Client: The target is the iron-sulfur cluster assembly protein CyaY from Rhodospirillales: MELSAFETIADTTLGSYAEIIDEAIGDVADVDFQSGILTIELDSGGQYVINKQAPTRQVWVSSPVSGASHFTYEDGVWRATRSDDVLAEMLSKELTDKTGVTVAL

The starting design is an 82-residue minibinder: MKKKEKIKLSREEVEEFVEDFEKVLKYMKEINPEFFLDTLDELKEYVGDDEELYEKGKEELELEKLRFLYNRRSFYGRRSRN

Co-folded model of the target and the binder:
Amino acid sequence: MELSAFETIADTTLGSYAEIIDEAIGDVADVDFQSGILTIELDSGGQYVINKQAPTRQVWVSSPVSGASHFTYEDGVWRATRSDDVLAEMLSKELTDKTGVTVAL
Amino acid sequence: MKKKEKIKLSREEVEEFVEDFEKVLKYMKEINPEFFLDTLDELKEYVGDDEELYEKGKEELELEKLRFLYNRRSFYGRRSRN
Repeated sequence: MELSAFETIADTTLGSYAEIIDEAIGDVADVDFQSGILTIELDSGGQYVINKQAPTRQVWVSSPVSGASHFTYEDGVWRATRSDDVLAEMLSKELTDKTGVTVAL
Repeated sequence: MKKKEKIKLSREEVEEFVEDFEKVLKYMKEINPEFFLDTLDELKEYVGDDEELYEKGKEELELEKLRFLYNRRSFYGRRSRN
């Protein structure tokens, strides 16, 4: 994947996630997206940090639930490099489970 | 399929790799031990056999981790400058 395409797709993805997550759970989490880094601080405890890793063309996730994971963009979705997880589905499930509010990314 | 055509990071790309790590640390409340170890594993995989480049990148990553830990002590303690 070209670097410029990666940057555009990753920024669009994380920006969209920030808006959707904040709208859904902003009452119980602090959602921030700056400099290509999405952070989600749950009132219940725990912090997600999701960032671009441009040299490897990956999106990296640090999750208080599932730990560290890496995603590559394949066929319109961000897929985990070490499992069958899709980023949108994993985050939606974890955040919905943690907050009791439906998050649909 | 194989991914033997790994992208090997150049010296400049290792510098970017370290800069991305440094930037992310500024947003972390705590360093996830798995996050640092995964970062080292990824660097090793993408640098391949160039041990000198790996050791340089690893050294810089460890330095940024130490700076993060030092700054968190100062932040939690709210140390006045002496």

Where does it sit?

Consultant: Its first two helices lie across target strands bearing Ile37, Val49 and Trp60, and it also reaches the target's Pro55 and Thr56. All structures and changes in binding described here are predictions rather than measurements. Substitutions are always in the binder, and each candidate is compared with the parent sequence, the best design so far.

Client: What about p.Glu16Asp with p.Phe35Leu? Glu16 grazes target Pro55, and Phe35 rests on target Trp60.

Consultant: Predicted binding is about the same, so neither is kept. Asp16 stays peripheral, Leu35 leaves Trp60, and binder Lys23 and Val24 lose target Ile37. The contacts don't explain why this is tolerated.

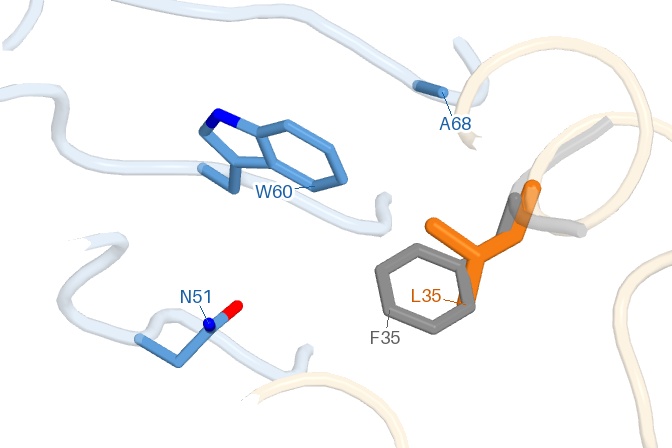
Binder p.Phe35Leu is shown near target Trp60 and Ala68, with the old side chain gray, the new one orange and target residues blue. The close-ups each come from a single predicted structure, whose polar contacts are dashed; the discussion ignores those that don't recur across predictions.

Client: And p.Lys23Met with p.Glu34Val? Lys23 lies against target Ile37, while Glu34 skims target Gly67 and Ala68.

Consultant: The predicted effect is neutral, and the parent sequence stays. Met23 still meets Ile37, probably standing in for lysine's hydrocarbon stem, and Val34 remains marginal.

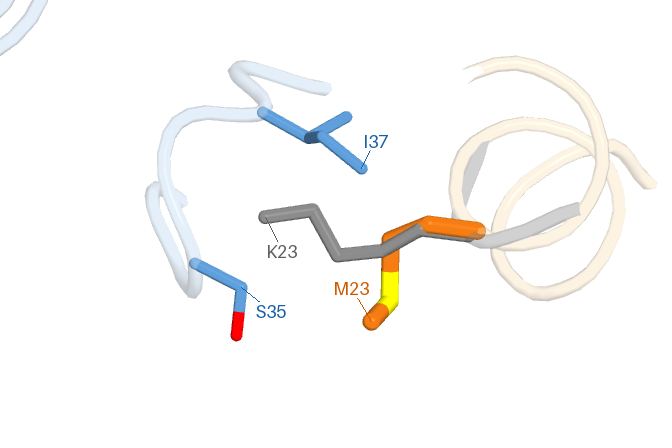
Binder p.Lys23Met is shown beside target Ser35 and Ile37.

Client: What of p.Glu16Asp, p.Lys29Glu and p.Glu34Asp? Both original glutamates are peripheral, but loop residue Lys29 forms a salt bridge with target Glu41 and a backbone hydrogen bond to target Gln47.

Consultant: Predicted affinity holds level, and nothing carries forward. Glu29 faces a like charge but keeps the backbone bond, which may matter more than the salt bridge.

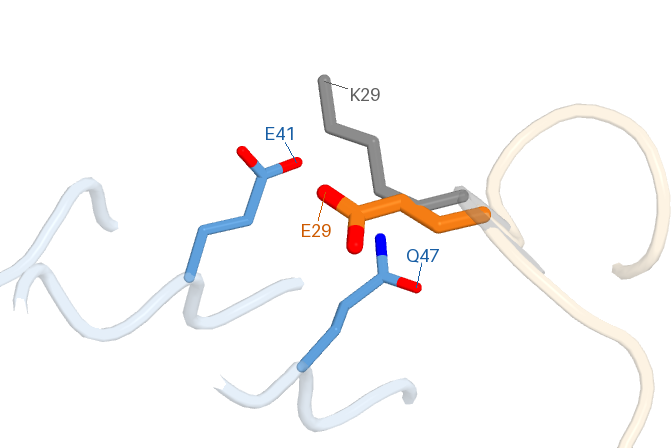
Binder p.Lys29Glu appears with target Glu41 and Gln47.

Client: How about p.Leu9Ile, p.Val24Leu and p.Asn32Asp? Leu9 contacts target Pro55, Val24 meets target Ile37 and Asn51, and Asn32 brushes the target around Ser62.

Consultant: They are predicted to impair binding and are dropped. Leu24 meets target Val49 and Asn51, but binder Ile9 and Asp32 have no stable contact. Isoleucine's branching near the backbone may fit Pro55 poorly, though its effect isn't isolated.

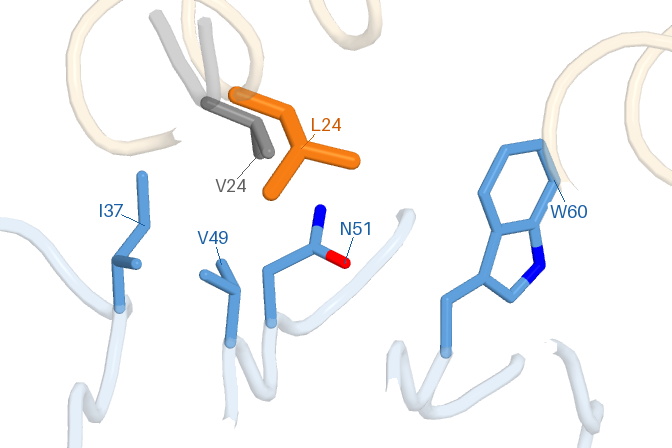
Binder p.Val24Leu is drawn among target Ile37, Val49 and Asn51.

Client: And p.Phe17His, p.Val24Ile and p.Lys29Ala? Phe17, in the first helix, lies on target Gln53 and Trp60; Val24 and Lys29 have the contacts just described.

Consultant: Predicted affinity falls sharply, so the parent sequence stands. No reliable bound arrangement emerges. A polar histidine may cover Trp60 poorly, but any of the three could contribute.

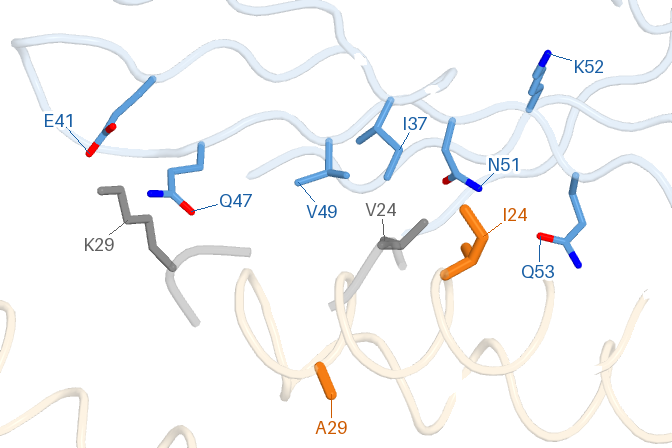
Binder p.Val24Ile and p.Lys29Ala appear with target Ile37, Glu41, Gln47 and Asn51.

Client: What about p.Leu9Tyr, p.Glu16Ser and p.Lys23Asn? Leu9 and, faintly, Glu16 touch target Pro55, and Lys23 touches target Ile37.

Consultant: The predicted effect is negative, and they are discarded. The binder cannot be placed with confidence, so no contacts explain the result.

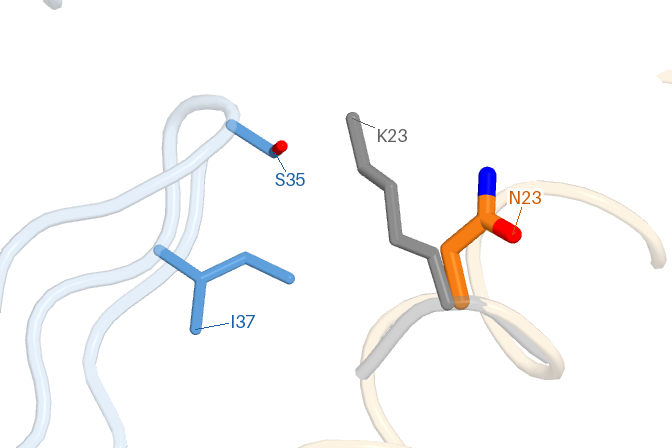
Binder p.Lys23Asn is shown near target Ser35 and Ile37.

Client: What does p.Phe35Leu do alone, replacing the ring against target Trp60?

Consultant: It leaves predicted binding essentially unchanged and isn't adopted. Leu35 only grazes target Ala68, suggesting that this particular contact with Trp60 is dispensable.

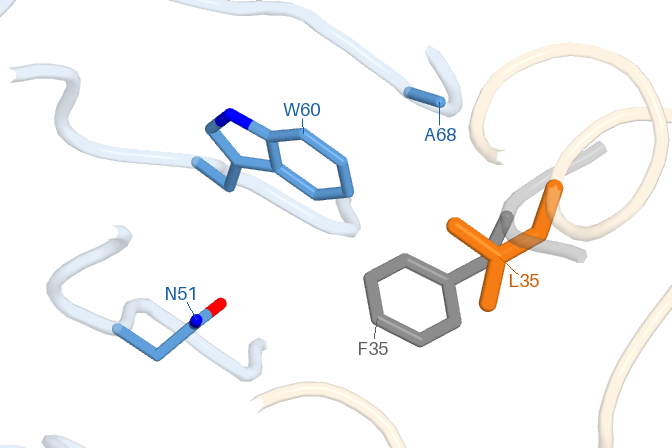
Binder p.Phe35Leu is drawn with target Asn51, Trp60 and Ala68.

Client: And p.Tyr46His? Tyr46, in the second helix, leans on target Thr56.

Consultant: Predicted affinity rises, making this the parent sequence. His46 keeps the Thr56 contact, while binder Val24 loses target Ile37. A smaller polar ring may suit this polar edge, although no new contact accounts for the gain.

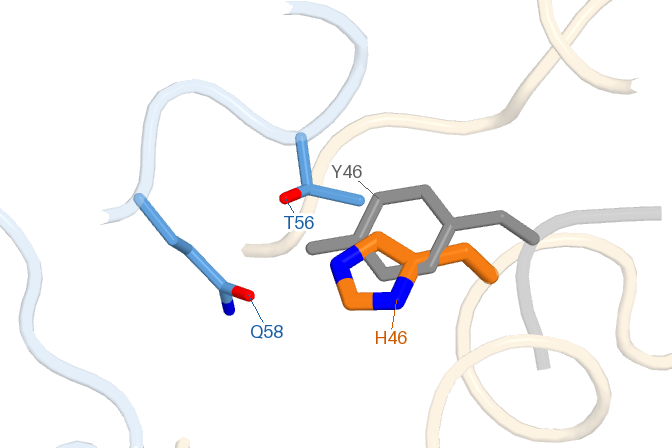
Binder p.Tyr46His appears beside target Thr56 and Gln58.

Client: How do p.Tyr27Asp, p.Phe35Leu and p.His46Val fare? Tyr27 covers target Ile37 and Thr39, its backbone bonding to target Gln47. Phe35 meets target Trp60, and His46 target Thr56.

Consultant: The predicted effect is strongly negative, so none is kept. Asp27 retains tyrosine's contacts, Leu35 leaves Trp60, and Val46 scarcely reaches Thr56. Since p.Phe35Leu alone is tolerated, the likelier causes are the loosened Thr56 contact and an acid near target Asp32.

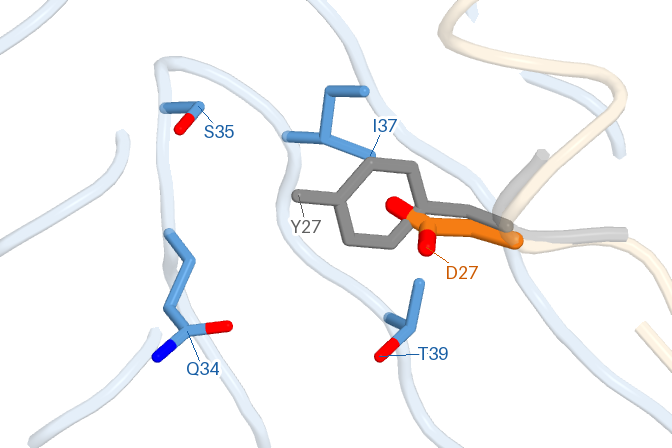
Binder p.Tyr27Asp is shown with target Gln34, Ile37 and Thr39.

Client: What about p.Asp41Glu? Binder Asp41, in the second helix, only just reaches target Arg82.

Consultant: Predicted binding hardly moves, and the parent sequence stays. The longer side chain forms a salt bridge with Arg82, but competition from water may cancel the benefit.

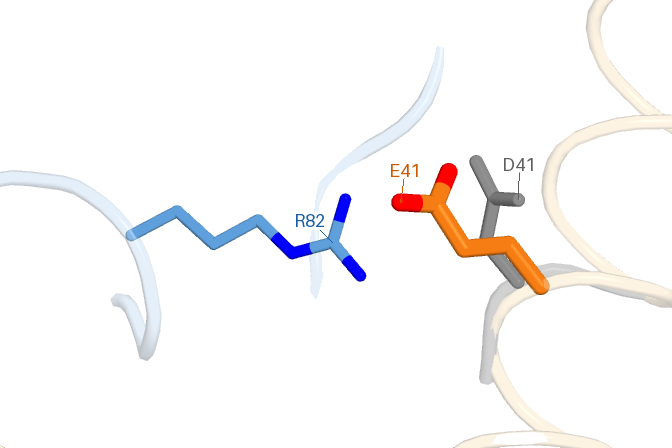
Binder p.Asp41Glu is drawn with target Arg82.

Client: And p.Lys2Glu, at a loop position with no lasting target contact?

Consultant: The predicted effect is neutral, so Lys2 remains. Glu2 is equally unengaged, which probably makes its charge unimportant.

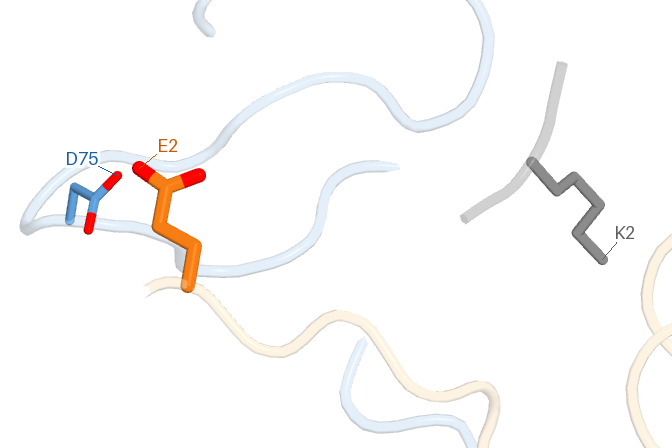
Binder p.Lys2Glu appears with target Asp75, the old binder overlaid on the new pose.

Client: What of p.Asp20His? Asp20, in the first helix, sits against target Gln53.

Consultant: Predicted affinity is similar, and it isn't retained. His20 touches target Gln53 and Pro55 and hydrogen-bonds to the backbone of target Lys52, so extra contacts need not bring a gain.

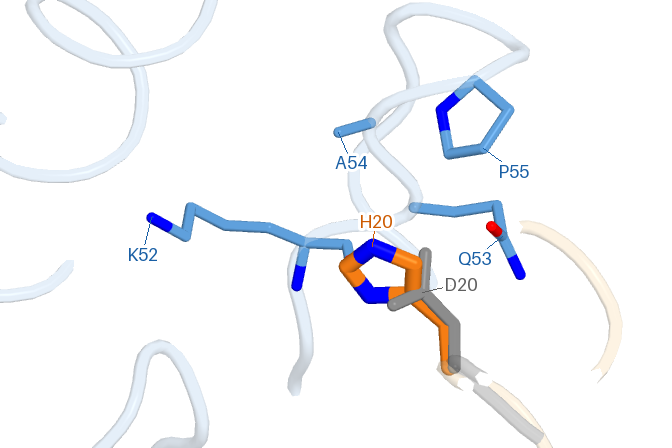
Binder p.Asp20His is shown near target Lys52, Gln53 and Pro55.

Client: Suppose p.Asp20His comes with p.Lys29Asn and p.Glu34Leu? Lys29 pairs with target Glu41, and Glu34 skims target Gly67 and Ala68.

Consultant: Predicted binding stays level, leaving the parent sequence in place. His20 repeats its contacts and Leu34 disengages. Asn29 loses the salt bridge but keeps the backbone bond to target Gln47, again suggesting that the charge is optional.

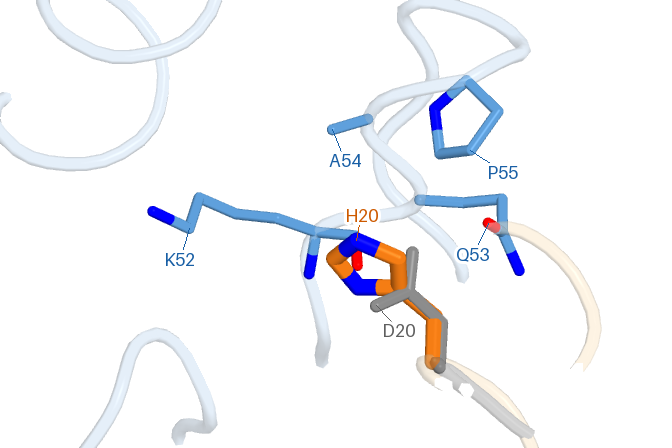
Binder p.Asp20His appears alongside target Lys52, Gln53, Ala54 and Pro55.

Client: And p.Glu13Asp with p.Asp20Asn? Glu13 brushes target Pro55, and Asp20 meets target Gln53.

Consultant: The pair is predicted to improve binding and enters the parent sequence. Asp13 still brushes Pro55, Asn20 adds a hydrogen bond to Gln53, and binder Glu16 settles on Pro55, though near target Glu7. An amide both donates and accepts hydrogen bonds, which may suit Gln53, but neither substitution is isolated.

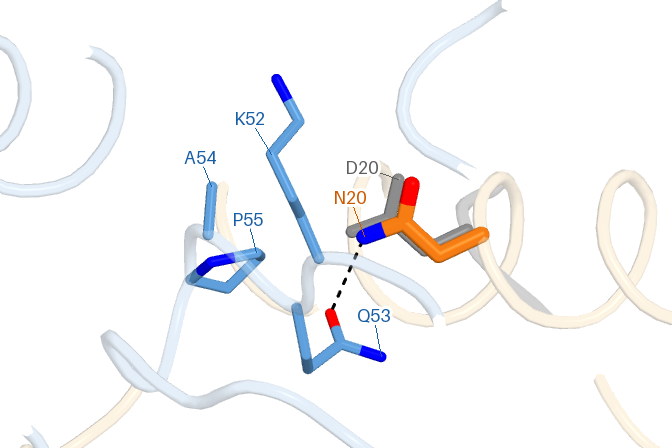
Binder p.Asp20Asn is drawn with target Lys52, Gln53 and Pro55.

Client: How about p.Leu9Ile, p.Lys29Glu and p.His46Asn? Leu9 now touches target Pro55 and Thr56, Lys29 pairs with target Glu41, and His46 meets Thr56.

Consultant: Predicted affinity falls steeply, and all are dropped. Ile9 disengages, Asn46 hardly reaches Thr56, Glu29 faces a like charge, and binder Ile7 loses target Arg57. Given the earlier tolerance of Glu29, lost packing around Pro55 and Thr56 seems the likelier cause.

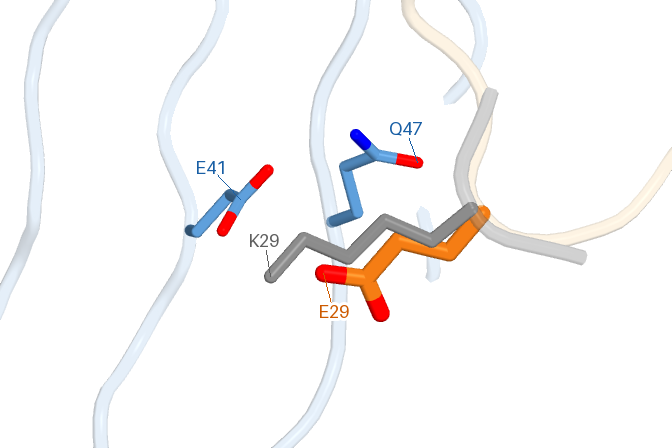
Binder p.Lys29Glu is shown beside target Glu41 and Gln47.

Client: What about p.Phe17Leu with p.Glu42Leu? Phe17 contacts target Gln53, Thr56 and Trp60. Glu42 lies on target Trp60 and His70, hydrogen-bonds to His70 and pairs with target Arg82.

Consultant: This candidate is predicted to impair binding greatly and is set aside. Leu17 merely grazes target Gln53 and Pro55, while Leu42 keeps its packing without the polar bonds. Losing the ring, those bonds or both could be responsible.

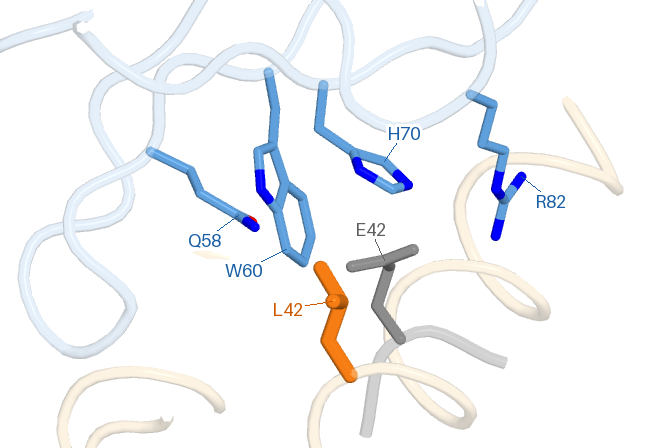
Binder p.Glu42Leu appears among target Trp60, His70 and Arg82.

Client: And p.Tyr27Lys, p.Glu42Gln and p.Arg72Ile? Tyr27 covers target Ile37 and Thr39, Glu42 has those same partners, and Arg72, in the third helix, makes no stable contact.

Consultant: The predicted effect is positive, and all three join the parent sequence. Lys27 preserves tyrosine's contacts and adds a salt bridge to target Asp32. Gln42 keeps its packing but loses the polar bonds, Ile72 stays unengaged, and binder Val24 gains target Val49. Lysine's long stem and charged tip plausibly help, though the credit cannot be separated.

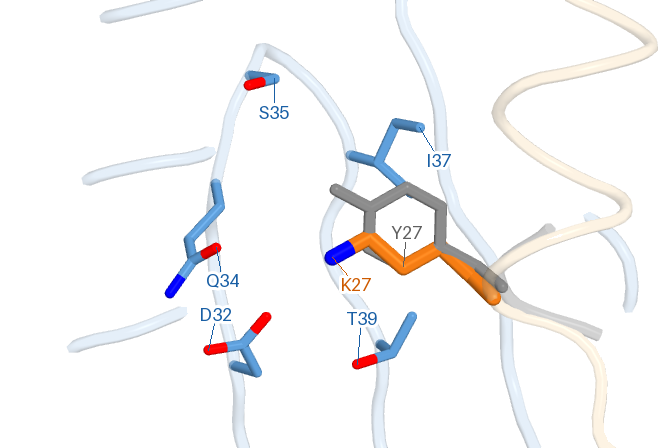
Binder p.Tyr27Lys is drawn with target Asp32, Ile37 and Thr39.

Client: What of p.Glu16Val with p.Arg79Lys? Glu16 rests on target Pro55 near target Glu7, and loop residue Arg79 has no regular partner.

Consultant: There is no appreciable predicted change, so neither is kept. Val16 still meets Pro55 and Lys79 stays free. The repulsion removed is probably weak.

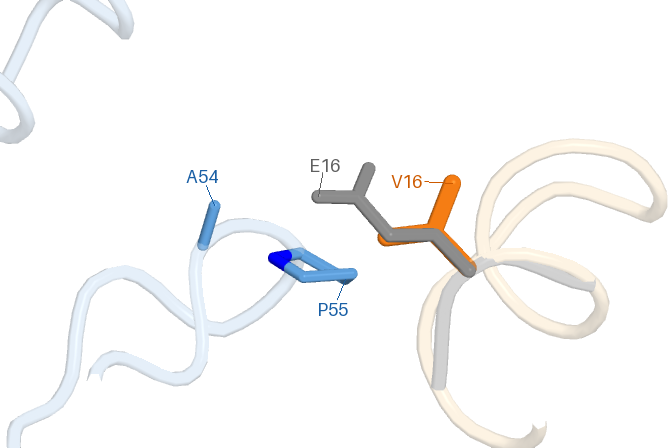
Binder p.Glu16Val is shown near target Ala54 and Pro55.

Client: And p.Lys4Arg with p.Gln42Ile? Loop residue Lys4 forms a salt bridge with target Glu74, and Gln42 lies on target Trp60 and His70.

Consultant: Predicted affinity falls, and the parent sequence stands. Arg4 loses the bridge, Ile42 keeps both neighbors, and binder Val24 leaves target Val49. The lost bridge or a branched, nonpolar residue at 42 could explain it.

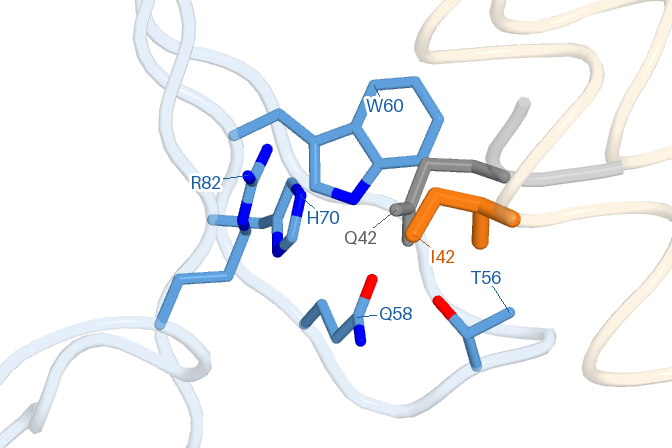
Binder p.Gln42Ile appears with target Gln58, Trp60 and His70.

Client: Which design is best overall?

Consultant: It carries p.Glu13Asp, p.Asp20Asn, p.Tyr27Lys, p.Glu42Gln, p.Tyr46His and p.Arg72Ile. Its predicted binding is far better than the starting design's, with a confidently modelled interface: MKKKEKIKLSREDVEEFVENFEKVLKKMKEINPEFFLDTLDQLKEHVGDDEELYEKGKEELELEKLRFLYNIRSFYGRRSRN

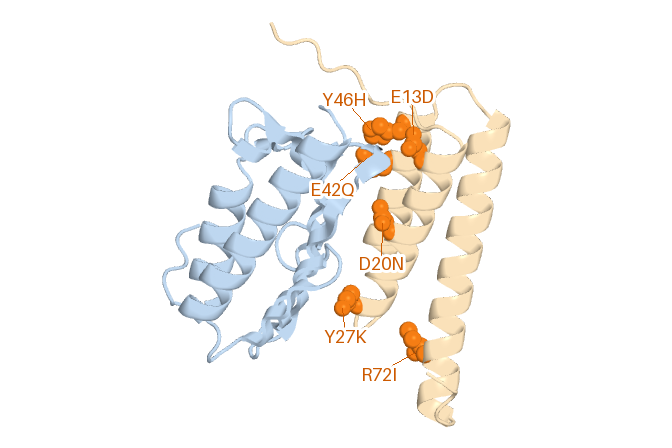
The whole final complex shows the target pale blue and the binder pale orange, with side chains that differ from the start as orange spheres.

Client: What does this target want from a binder?

Consultant: The predictions favor aromatic Phe17 against target Trp60, Leu9 on target Pro55, and the compact ring of His46 on target Thr56. They also favor an amide at 20 for target Gln53, lysine at 27 for target Asp32, a polar side chain at 42 beside target His70, and possibly Lys4 for target Glu74. Only the His46 gain is isolated; the rest is inferred from combinations.

Binder position 29 keeps its backbone bond with several side chains, and 35 tolerates leucine. Extra peripheral contacts bring little predicted benefit. The combinations argue against replacing Leu9 or Phe17, an acid at 27, leucine or isoleucine at 42, and valine or asparagine at 46.